# An antibody Fv against a DUF2750 protein from Ferrimonas

The binder covers a largely helical surface of a DUF2750 domain-containing protein from Ferrimonas, where charged side chains surround a hydrophobic patch. All structures and binding outcomes here come from computation, not measurement.

Target sequence: MINMNTVSDTVKRFVDATFEGRGFWGLTKGDEWVICDSAQFENADVLPLWSSESAAREHCVEEWEEYEVAMIPLEDFFEIWLNELNQDGVLIGCDWQLSLDGEEIDAMELAKLYQA

Starting Fv: VH: DVQLQESGPSLVKPSQTLSLTCSVTGDSISSGYWSWIRKFPGNRLEYMGYVNDDDDTYYNPSLKSRISITRDTSKNQYYLDLNSVTTEDTATYYCANLLYDYWGQGTLVTVSA VL: DIVLTQSPATLSVTPGNSVSLSCRASQSVRISIHWYQQKSHESPRLLIKFAKYLQSGIPSRFSGSGSGTDFTLSINSVETEDFGMYFCQQYYDRTRTFGGGTKLEIK

Computed backbone of the complex, before any changes:
């Protein structure tokens, strides 16, 4: 059983909003998704995702101005993305602000928060 | 442990407003999506809607403009108002948070002359 | 609106036997079907999210399958505490429609 009291308020709100909205928003150019280096772990990648289209669109600036906002349906996350992200050790960035500092969480740990 | 408890009248007359309160303990309603669901005689369930942490609401179109869901974070309570009830609104009403499978015990409301 | 049709309406079973309960959606809901159990005078209890993901604390004799429009809840070796109502719910759109339910009763 996952104890929601051990996750940050940012992660809690991210989970609530993506569950209700049935998906995540990320930045793409063609088939290429934005990936960042982890601030916490050396040699780890982070897939930054947002709980709203508008939040993600605020990040289509500067080096990411050519990117478009794309939705990952929650169903696709569980059926397709989770296994790949886990196999590759890619973390999820949760509703990062423009400073690009923010919460990172293991994809399998994030997935457990929806199954509580 | 999180607990949800419905309270309000068990009998309401046609054309009146049905008003229910959900009291939440063990978790704060300042975040999340807080719902009302009802169960009609004959075991049919209907999702009625939610209020969330920005006071945004969703209301099932089947209830049209008759429904209002609001909250009071200082009391850790949220509310259902259903206007202009008829006998067809007789049901057991549940407050719930579906993501976490939190449910109240349900309260039967009978609409009768 | 998405309509969920559950069948059969009533299913009689002797404890120890296995059963399958059907839920059919009027349009594709992909994997966004949740299953609930509700016993007399109790609140609903979530069994399965997203067609097949068993919730914490639910016995492994429960399982779910399906995608698109046809979904099944299976109970292997039914126990006496399993009798009651079973509902599917779509989580594909905000209307969150429930099926009409299947009553599981002792034969």
């Amino acid at each position: 059983m996952i104890n929601m009291n051990t996750v940050s308020d940012t992660v809690k709100r991210f989970v609530d909003a993506t569950f209700e909205g049935r998906g995540f928003w990320g930045l793409t150019k063609g088939d290429e998704w934005v990936i960042c280096d982890s601030a916490q772990f050396e040699n780890a990648d982070v897939l930054p995702l947002w709980s709203s289209e508008s939040a993600a669109r605020e990040h289509c600036v500067e080096e990411w101005e050519e990117y478009e906002v794309a939705m990952i349906p929650l169903e696709d996350f569980f059926e397709i993305w989770l296994n790949e992200l886990n196999q590759d050790g890619v973390l999820i960035g949760c509703d990062w602000q423009l400073s690009l500092d923010g919460e990172e969480i293991d994809a399998m740990e994030l997935a457990k928060l929806y199954q509580a | 442990d999180v607990q949800l408890q419905e309270s309000g009248p068990s009998l309401v007359k046609p054309s009146q407003t049905l008003s229910l309160t959900c009291s939440v303990t063990g978790d704060s309603i300042s975040s999340g999506y807080w719902s009302w669901i009802r169960k009609f005689p004959g075991n049919r369930l209907e999702y009625m809607g939610y209020v969330n942490d920005d006071d945004d609401t969703y209301y099932n179109p089947s209830l049209k403009s008759r429904i209002s869901i609001t909250r009071d974070t200082s009391k850790n309570q949220y509310y259902l108002d259903l206007n202009s009830v008829t006998t067809e609104d007789t049901a057991t009403y549940y407050c719930a948070n579906l993501l976490y499978d939190y449910w109240g015990q349900g309260t039967l409301v009978t609409v009768s002359a | 609106d998405i309509v969920l049709t559950q069948s059969p309406a009533t299913l009689s079973v002797t404890p120890g036997n296995s059963v399958s309960l059907s839920c059919r959606a009027s349009q594709s809901v992909r994997i966004s079907i949740h299953w609930y159990q509700q016993k007399s005078h109790e609140s609903p209890r979530l069994l399965i999210k997203f067609a097949k993901y068993l919730q914490s604390g639910i016995p492994s004799r429960f399982s779910g399958s399906g995608s698109g429009t046809d979904f099944t809840l299976s109970i292997n070796s039914v126990e006496t505490e399993d009798f009651g109502m079973y509902f599917c719910q779509q989580y594909y759109d905000r209307t969150r429609t429930f099926g009409g339910g299947t009553k599981l009763e002792i034969k």

Numbering is sequential along each chain, not by an antibody convention. Binder residues are labelled heavy or light, and all others belong to the target.

At the start, the heavy chain lies along the helix bearing Asp16 and Glu20. The light chain reaches acidic Glu75, Asp76 and Glu79, while light Phe50 meets hydrophobic Phe19, Leu74 and Phe78. Each round mutates the incumbent, the best design so far, and is compared with it.

## Round 1: light R94Q

Introduced into the starting design, light R94Q produces a predicted gain in binding and is kept. In CDR-L3, the arginine only grazes Glu20, and the glutamine only grazes Arg22. Light Gln55 and light Tyr91 gain hydrogen bonds to the backbones of Ala116 and Phe19, respectively, while light His34 leaves Phe19. Any benefit seems indirect.

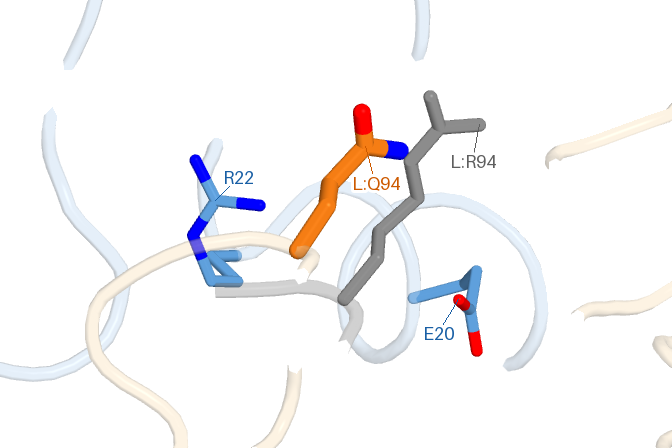
Light R94Q with target Glu20 and Arg22, showing the old side chain in gray, the new one in orange and target residues in blue. These views use one predicted model apiece and draw its polar contacts as dashes; the description keeps to bonds found in a majority of the models.

## Round 2: heavy S31E, Y33F and Y102S

For heavy S31E, Y33F and Y102S together, predicted affinity is far lower, and the incumbent stays. No reliable pose emerges. In the incumbent's CDR-H1, heavy Ser31 hydrogen-bonds to Lys12 and heavy Tyr33 rests against Asp16, Ala17 and Glu20. Heavy Tyr102 in CDR-H3 has no lasting contact. The responsible mutation cannot be singled out.

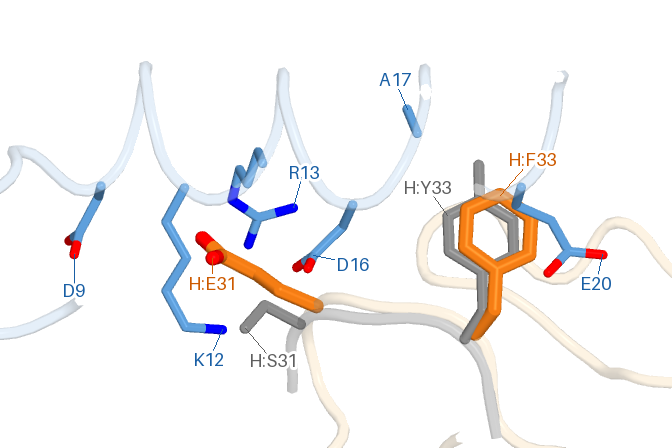
Heavy Y33F and S31E laid onto the earlier design's pose, with target Asp9, Lys12, Arg13, Asp16, Ala17 and Glu20.

## Round 3: heavy S31G and Y102G

The heavy S31G and Y102G variant shows much poorer predicted binding and is dropped. Again the binder cannot be placed with confidence. Glycine removes the heavy Ser31 hydroxyl that bonds to Lys12, and glycines in both CDR-H1 and CDR-H3 might loosen the loops, though this is untested.

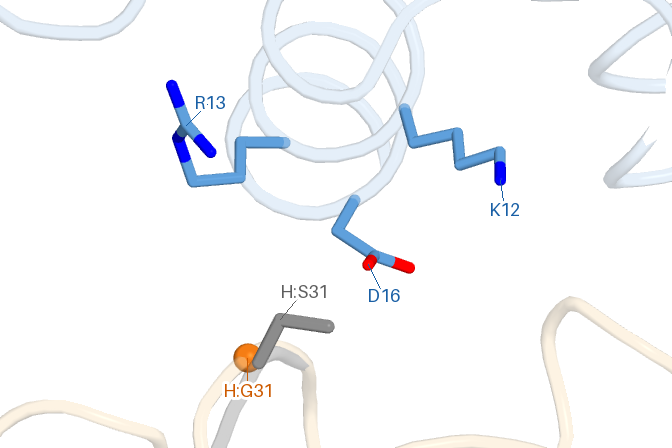
Heavy S31G with target Lys12, Arg13 and Asp16.

## Round 4: heavy Y100R, light Y91D and Q94R

The variant with heavy Y100R, light Y91D and light Q94R is expected to bind more strongly and becomes the incumbent. In CDR-H3, heavy Tyr100 lies against Met4 and Asp16 and hydrogen-bonds to the latter. Arginine instead forms a salt bridge with Asp16, despite the like charge of nearby Lys12. In CDR-L3, light Asp91 gives up the tyrosine's Phe19 contacts for a salt bridge and backbone hydrogen bond to Arg22. Light Arg94, undoing round 1, grazes Glu20 again.

Heavy Asp27 also pairs with Lys12 as heavy Ser31 loses its bond there, and light Ser32 hydrogen-bonds to Arg22. Better charge matching plausibly explains the gain, but no mutation earns the credit alone.

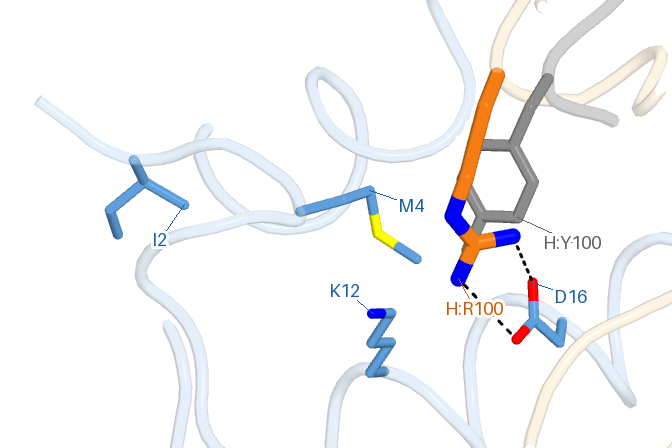
Heavy Y100R with target Ile2, Met4, Lys12 and Asp16.

## Round 5: heavy Y50H, light S32R and D91Y

Introduced together, heavy Y50H, light S32R and light D91Y produce a large predicted loss and are discarded. The variant has no trustworthy pose. In the incumbent, heavy Tyr50 in CDR-H2 hydrogen-bonds to Glu20, light Ser32 in CDR-L1 bonds to Arg22 and Glu75, and light Asp91 pairs with Arg22. Removing that acid while adding a bulky cation may make the site inhospitable to Arg22.

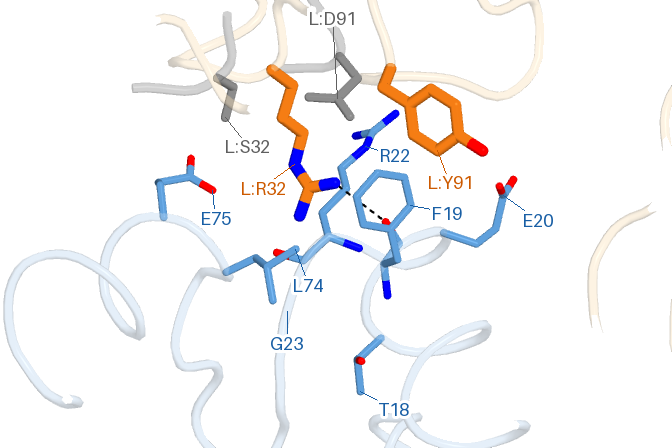
Light S32R and D91Y with target Thr18, Phe19, Glu20, Arg22, Gly23, Leu74 and Glu75.

## Round 6: light T95P

With light T95P, predicted affinity is far higher, and the mutation is carried forward. Neither threonine nor proline makes lasting contact with the target. Heavy Tyr50 even loses its hydrogen bond to Glu20, and light Tyr53 leaves Phe78, so contacts do not explain the result. Proline restricts the backbone and is common here in kappa CDR-L3 loops. It may steady the loop that presents light Asp91, Arg94 and Arg96.

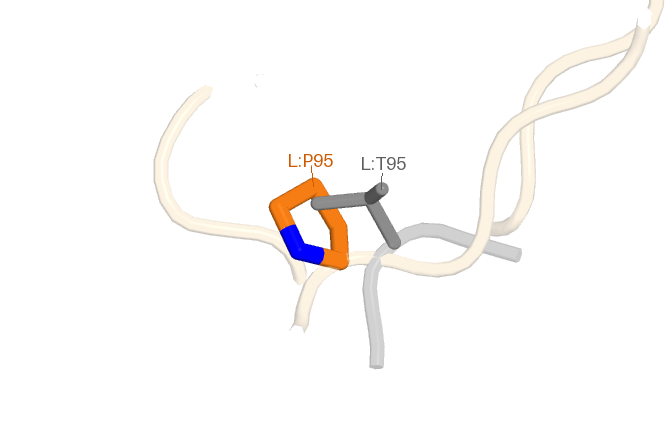
Light T95P, with no target residue close enough to be drawn.

## Round 7: light I31Y

The light I31Y variant shows poorer predicted binding and is set aside. Both side chains lie against Glu75 and Glu79, but neighbouring light Arg30 in CDR-L1 trades its salt bridge with Glu79 for one with Glu75. Light Lys49 also leaves Phe19. The larger ring may disturb the local fit more than new contacts, including light Phe50 with Glu75, can offset.

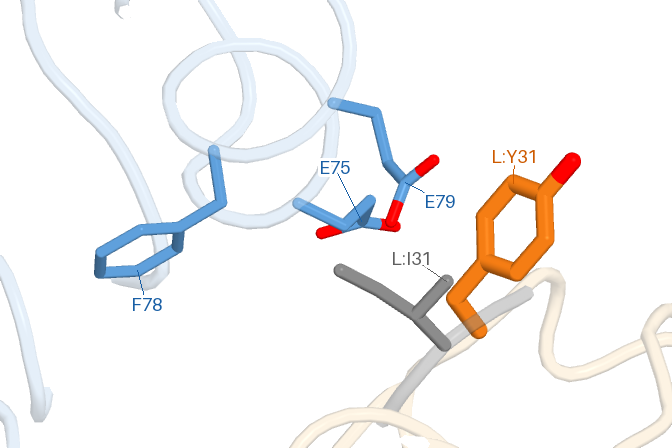
Light I31Y with target Glu75, Phe78 and Glu79.

## Round 8: heavy D101N and light I33L

The heavy D101N and light I33L variant is expected to bind more strongly and takes over as incumbent. Heavy Asp101 in CDR-H3 only brushes Ala116, asparagine has no lasting contact, and light position 33 in CDR-L1 has none with either side chain.

Elsewhere, the heavy Gly32 backbone bonds to Asp16, light Ile31 reaches Phe78, and light Lys49 meets Gln115. Heavy Leu99 loses Tyr114, and light Lys49 loses Phe19. The pair may help by subtly reseating the loops.

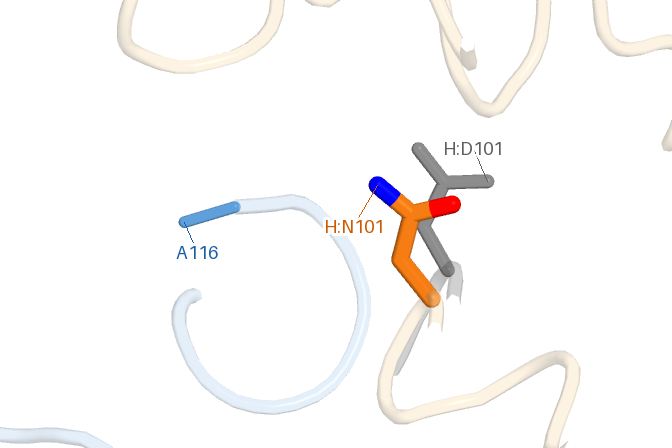
Heavy D101N with target Ala116.

## Round 9: heavy Y33F and light F50L

Introduced into the incumbent, heavy Y33F and light F50L produce a predicted loss and are not kept. Heavy Phe33 retains the tyrosine's contacts with Asp16, Ala17 and Glu20. In CDR-L2, light Phe50 spans Phe19, Leu74, Phe78, Tyr114 and Gln115, whereas leucine reaches only Gln115. Underfilling this hydrophobic patch is the likelier cause, although the mutations are not separated.

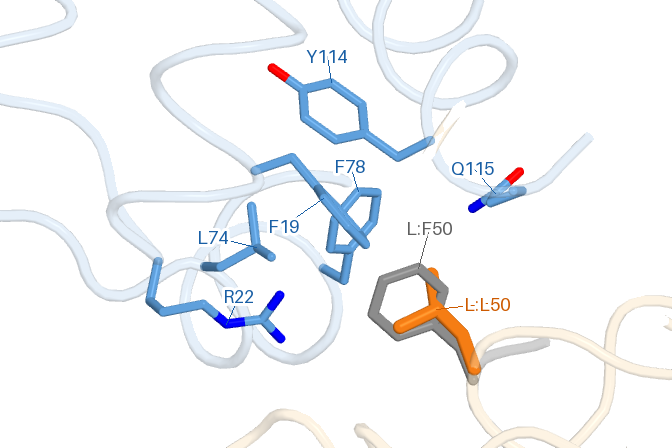
Light F50L with target Phe19, Arg22, Leu74, Phe78, Tyr114 and Gln115.

## Round 10: heavy S31I and light Y92R

For heavy S31I with light Y92R, predicted affinity is similar, so the incumbent stands. Heavy Ser31 only skims the helix, while isoleucine settles against Asp9, Lys12 and Arg13. In CDR-L3, light Arg92 replaces the tyrosine's nonpolar contact with Glu75 with a salt bridge. The heavy Gly32 bond to Asp16 disappears, so gains and losses may cancel.

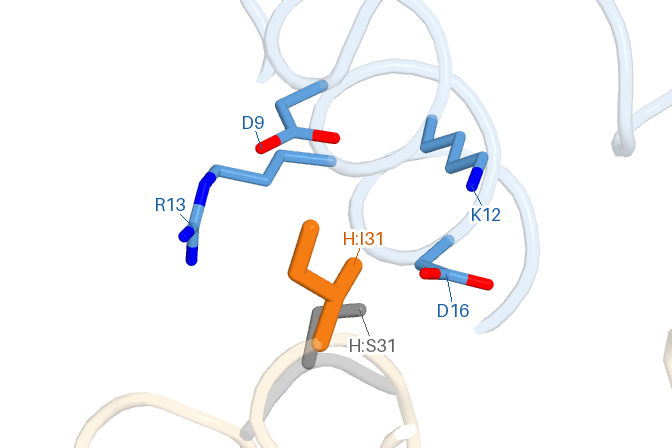
Heavy S31I with target Asp9, Lys12, Arg13 and Asp16.

## Round 11: heavy Y50K

The heavy Y50K variant shows poorer predicted binding and is dropped. Like tyrosine, lysine lies against Glu20, and it adds a salt bridge. However, light Arg94 loses the bridge it now makes to the same glutamate. With light Arg96 also there, another cation may simply compete for an acid that already has partners.

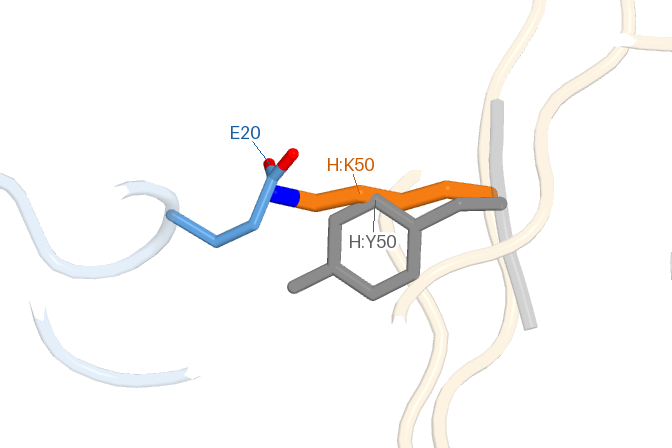
Heavy Y50K with target Glu20.

## Round 12: heavy Y102G, light D91N and Y92L

The variant with heavy Y102G, light D91N and light Y92L is expected to bind more weakly, leaving the incumbent in place. Light Asn91 loses the aspartate's salt bridge and backbone bond to Arg22, only brushing it and Phe19. Light Leu92 keeps the Glu75 contact and bonds to Arg22 through its backbone. Heavy Gly102 gives up a marginal contact with Asn5. The missing charge is a plausible cause, though not an isolated one.

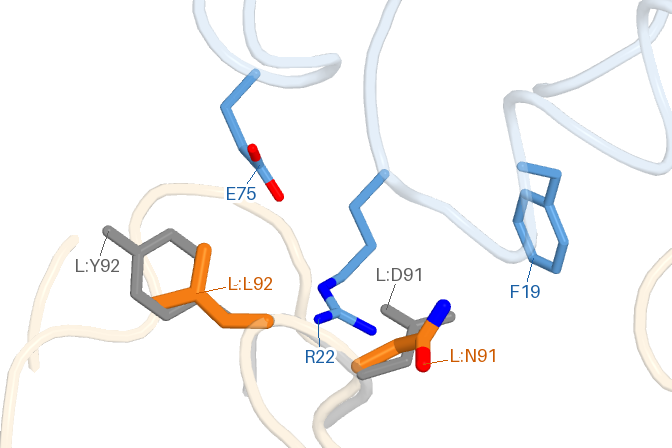
Light D91N and Y92L with target Phe19, Arg22 and Glu75.

## Round 13: heavy R100Y, light Q55L and D91M

Introduced together, heavy R100Y, light Q55L and light D91M produce a large predicted loss and are discarded. Heavy Tyr100 regains Met4 but offers Asp16 a hydrogen bond in place of a salt bridge. Light Met91 leaves Arg22 for Phe19, and Arg22 now sits near the like charge of light Arg94. In CDR-L2, light Leu55 cannot make the glutamine's bond to the Gln115 backbone. Hydrophobic contact appears a poor substitute for these polar pairings.

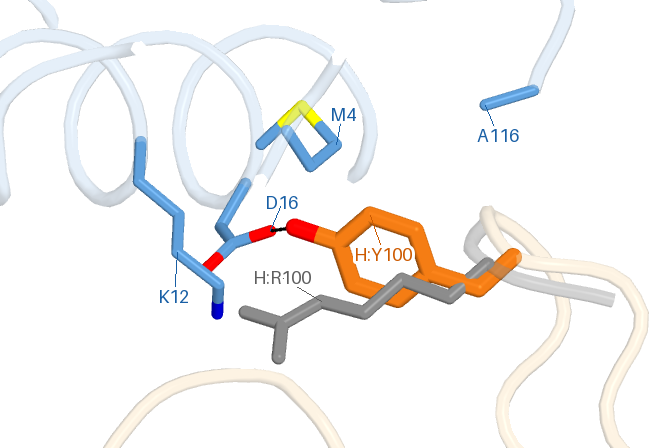
Heavy R100Y with target Met4, Lys12, Asp16 and Ala116.

## Round 14: heavy G32R, R100S and light I31N

With heavy G32R, heavy R100S and light I31N, predicted affinity is far lower, and the incumbent stays. No dependable pose is found. Heavy Gly32 bonds to Asp16 through its backbone, where arginine might crowd the helix. Serine cannot replace the heavy Arg100 salt bridge, and asparagine is more polar than light Ile31, which touches Phe78. Any of these could contribute.

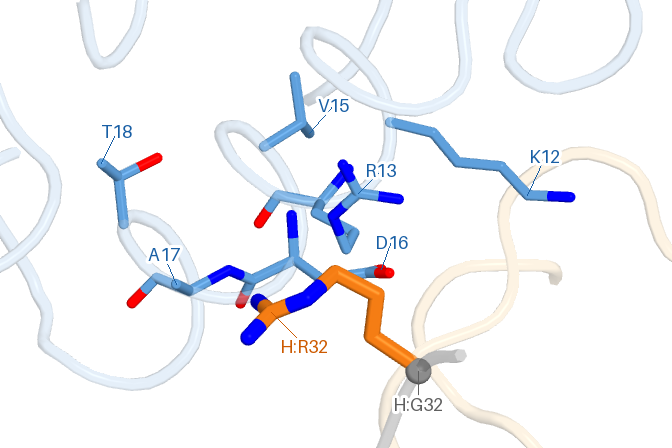
Heavy G32R laid onto the earlier design's pose, with target Lys12, Arg13, Val15, Asp16, Ala17 and Thr18.

## Round 15: heavy Y50R and light K49R

The heavy Y50R and light K49R variant shows essentially unchanged predicted binding and is not adopted. Heavy Arg50 keeps the tyrosine's contact with Glu20 and adds a salt bridge. In the framework, light Arg49 copies the lysine, bonding to the Tyr114 backbone and lying against Gln115. As in round 11, extra charge at Glu20 brings no evident benefit.

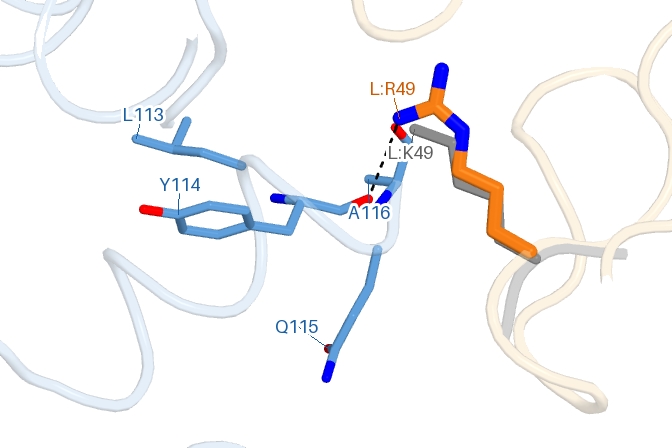
Light K49R with target Leu113, Tyr114, Gln115 and Ala116.

## What this target wants

The best design comes from round 8 and carries heavy Y100R and D101N with light I33L, Y91D and T95P. It is predicted to bind far better than the start, with a confidently modelled interface.

Final Fv: VH: DVQLQESGPSLVKPSQTLSLTCSVTGDSISSGYWSWIRKFPGNRLEYMGYVNDDDDTYYNPSLKSRISITRDTSKNQYYLDLNSVTTEDTATYYCANLLRNYWGQGTLVTVSA VL: DIVLTQSPATLSVTPGNSVSLSCRASQSVRISLHWYQQKSHESPRLLIKFAKYLQSGIPSRFSGSGSGTDFTLSINSVETEDFGMYFCQQDYDRPRTFGGGTKLEIK

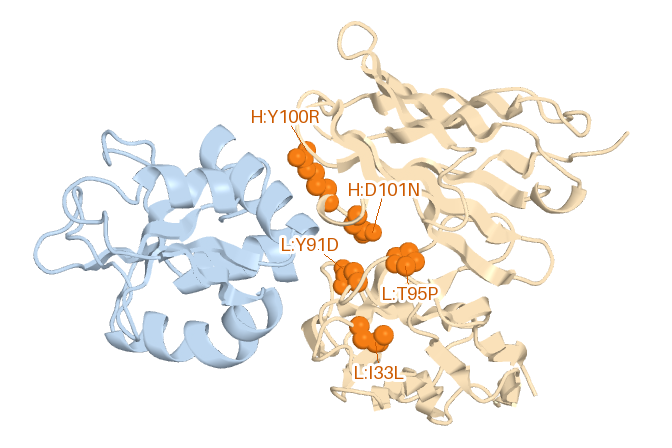
The final complex, with the target in pale blue, the binder in pale orange and side chains that differ from the start as orange spheres.

The predictions favor matched charges around a well-filled hydrophobic patch. Heavy Arg100 pairs with Asp16, heavy Asp27 with Lys12, and light Asp91 with Arg22. Light Arg94 and Arg96 serve Glu20, and light Arg30 serves Asp76 and Glu79. Aromatic light Phe50 covers the patch, supported by compact, nonpolar light Ile31 and heavy Leu99, while heavy Tyr33 and Tyr50 lie along the helix. Small heavy Gly32 and light Ser32 supply close hydrogen bonds, and light Lys49 and Gln55 hold the backbone at Tyr114 and Gln115. Away from the target, proline at light 95 is strongly favored.

The predictions argue against tyrosine at light 31 and lysine at heavy 50. Less certainly, since the mutations come in groups, they disfavor neutralizing light 91 or heavy 100, shrinking light 50, or putting arginine at position 32 of either chain.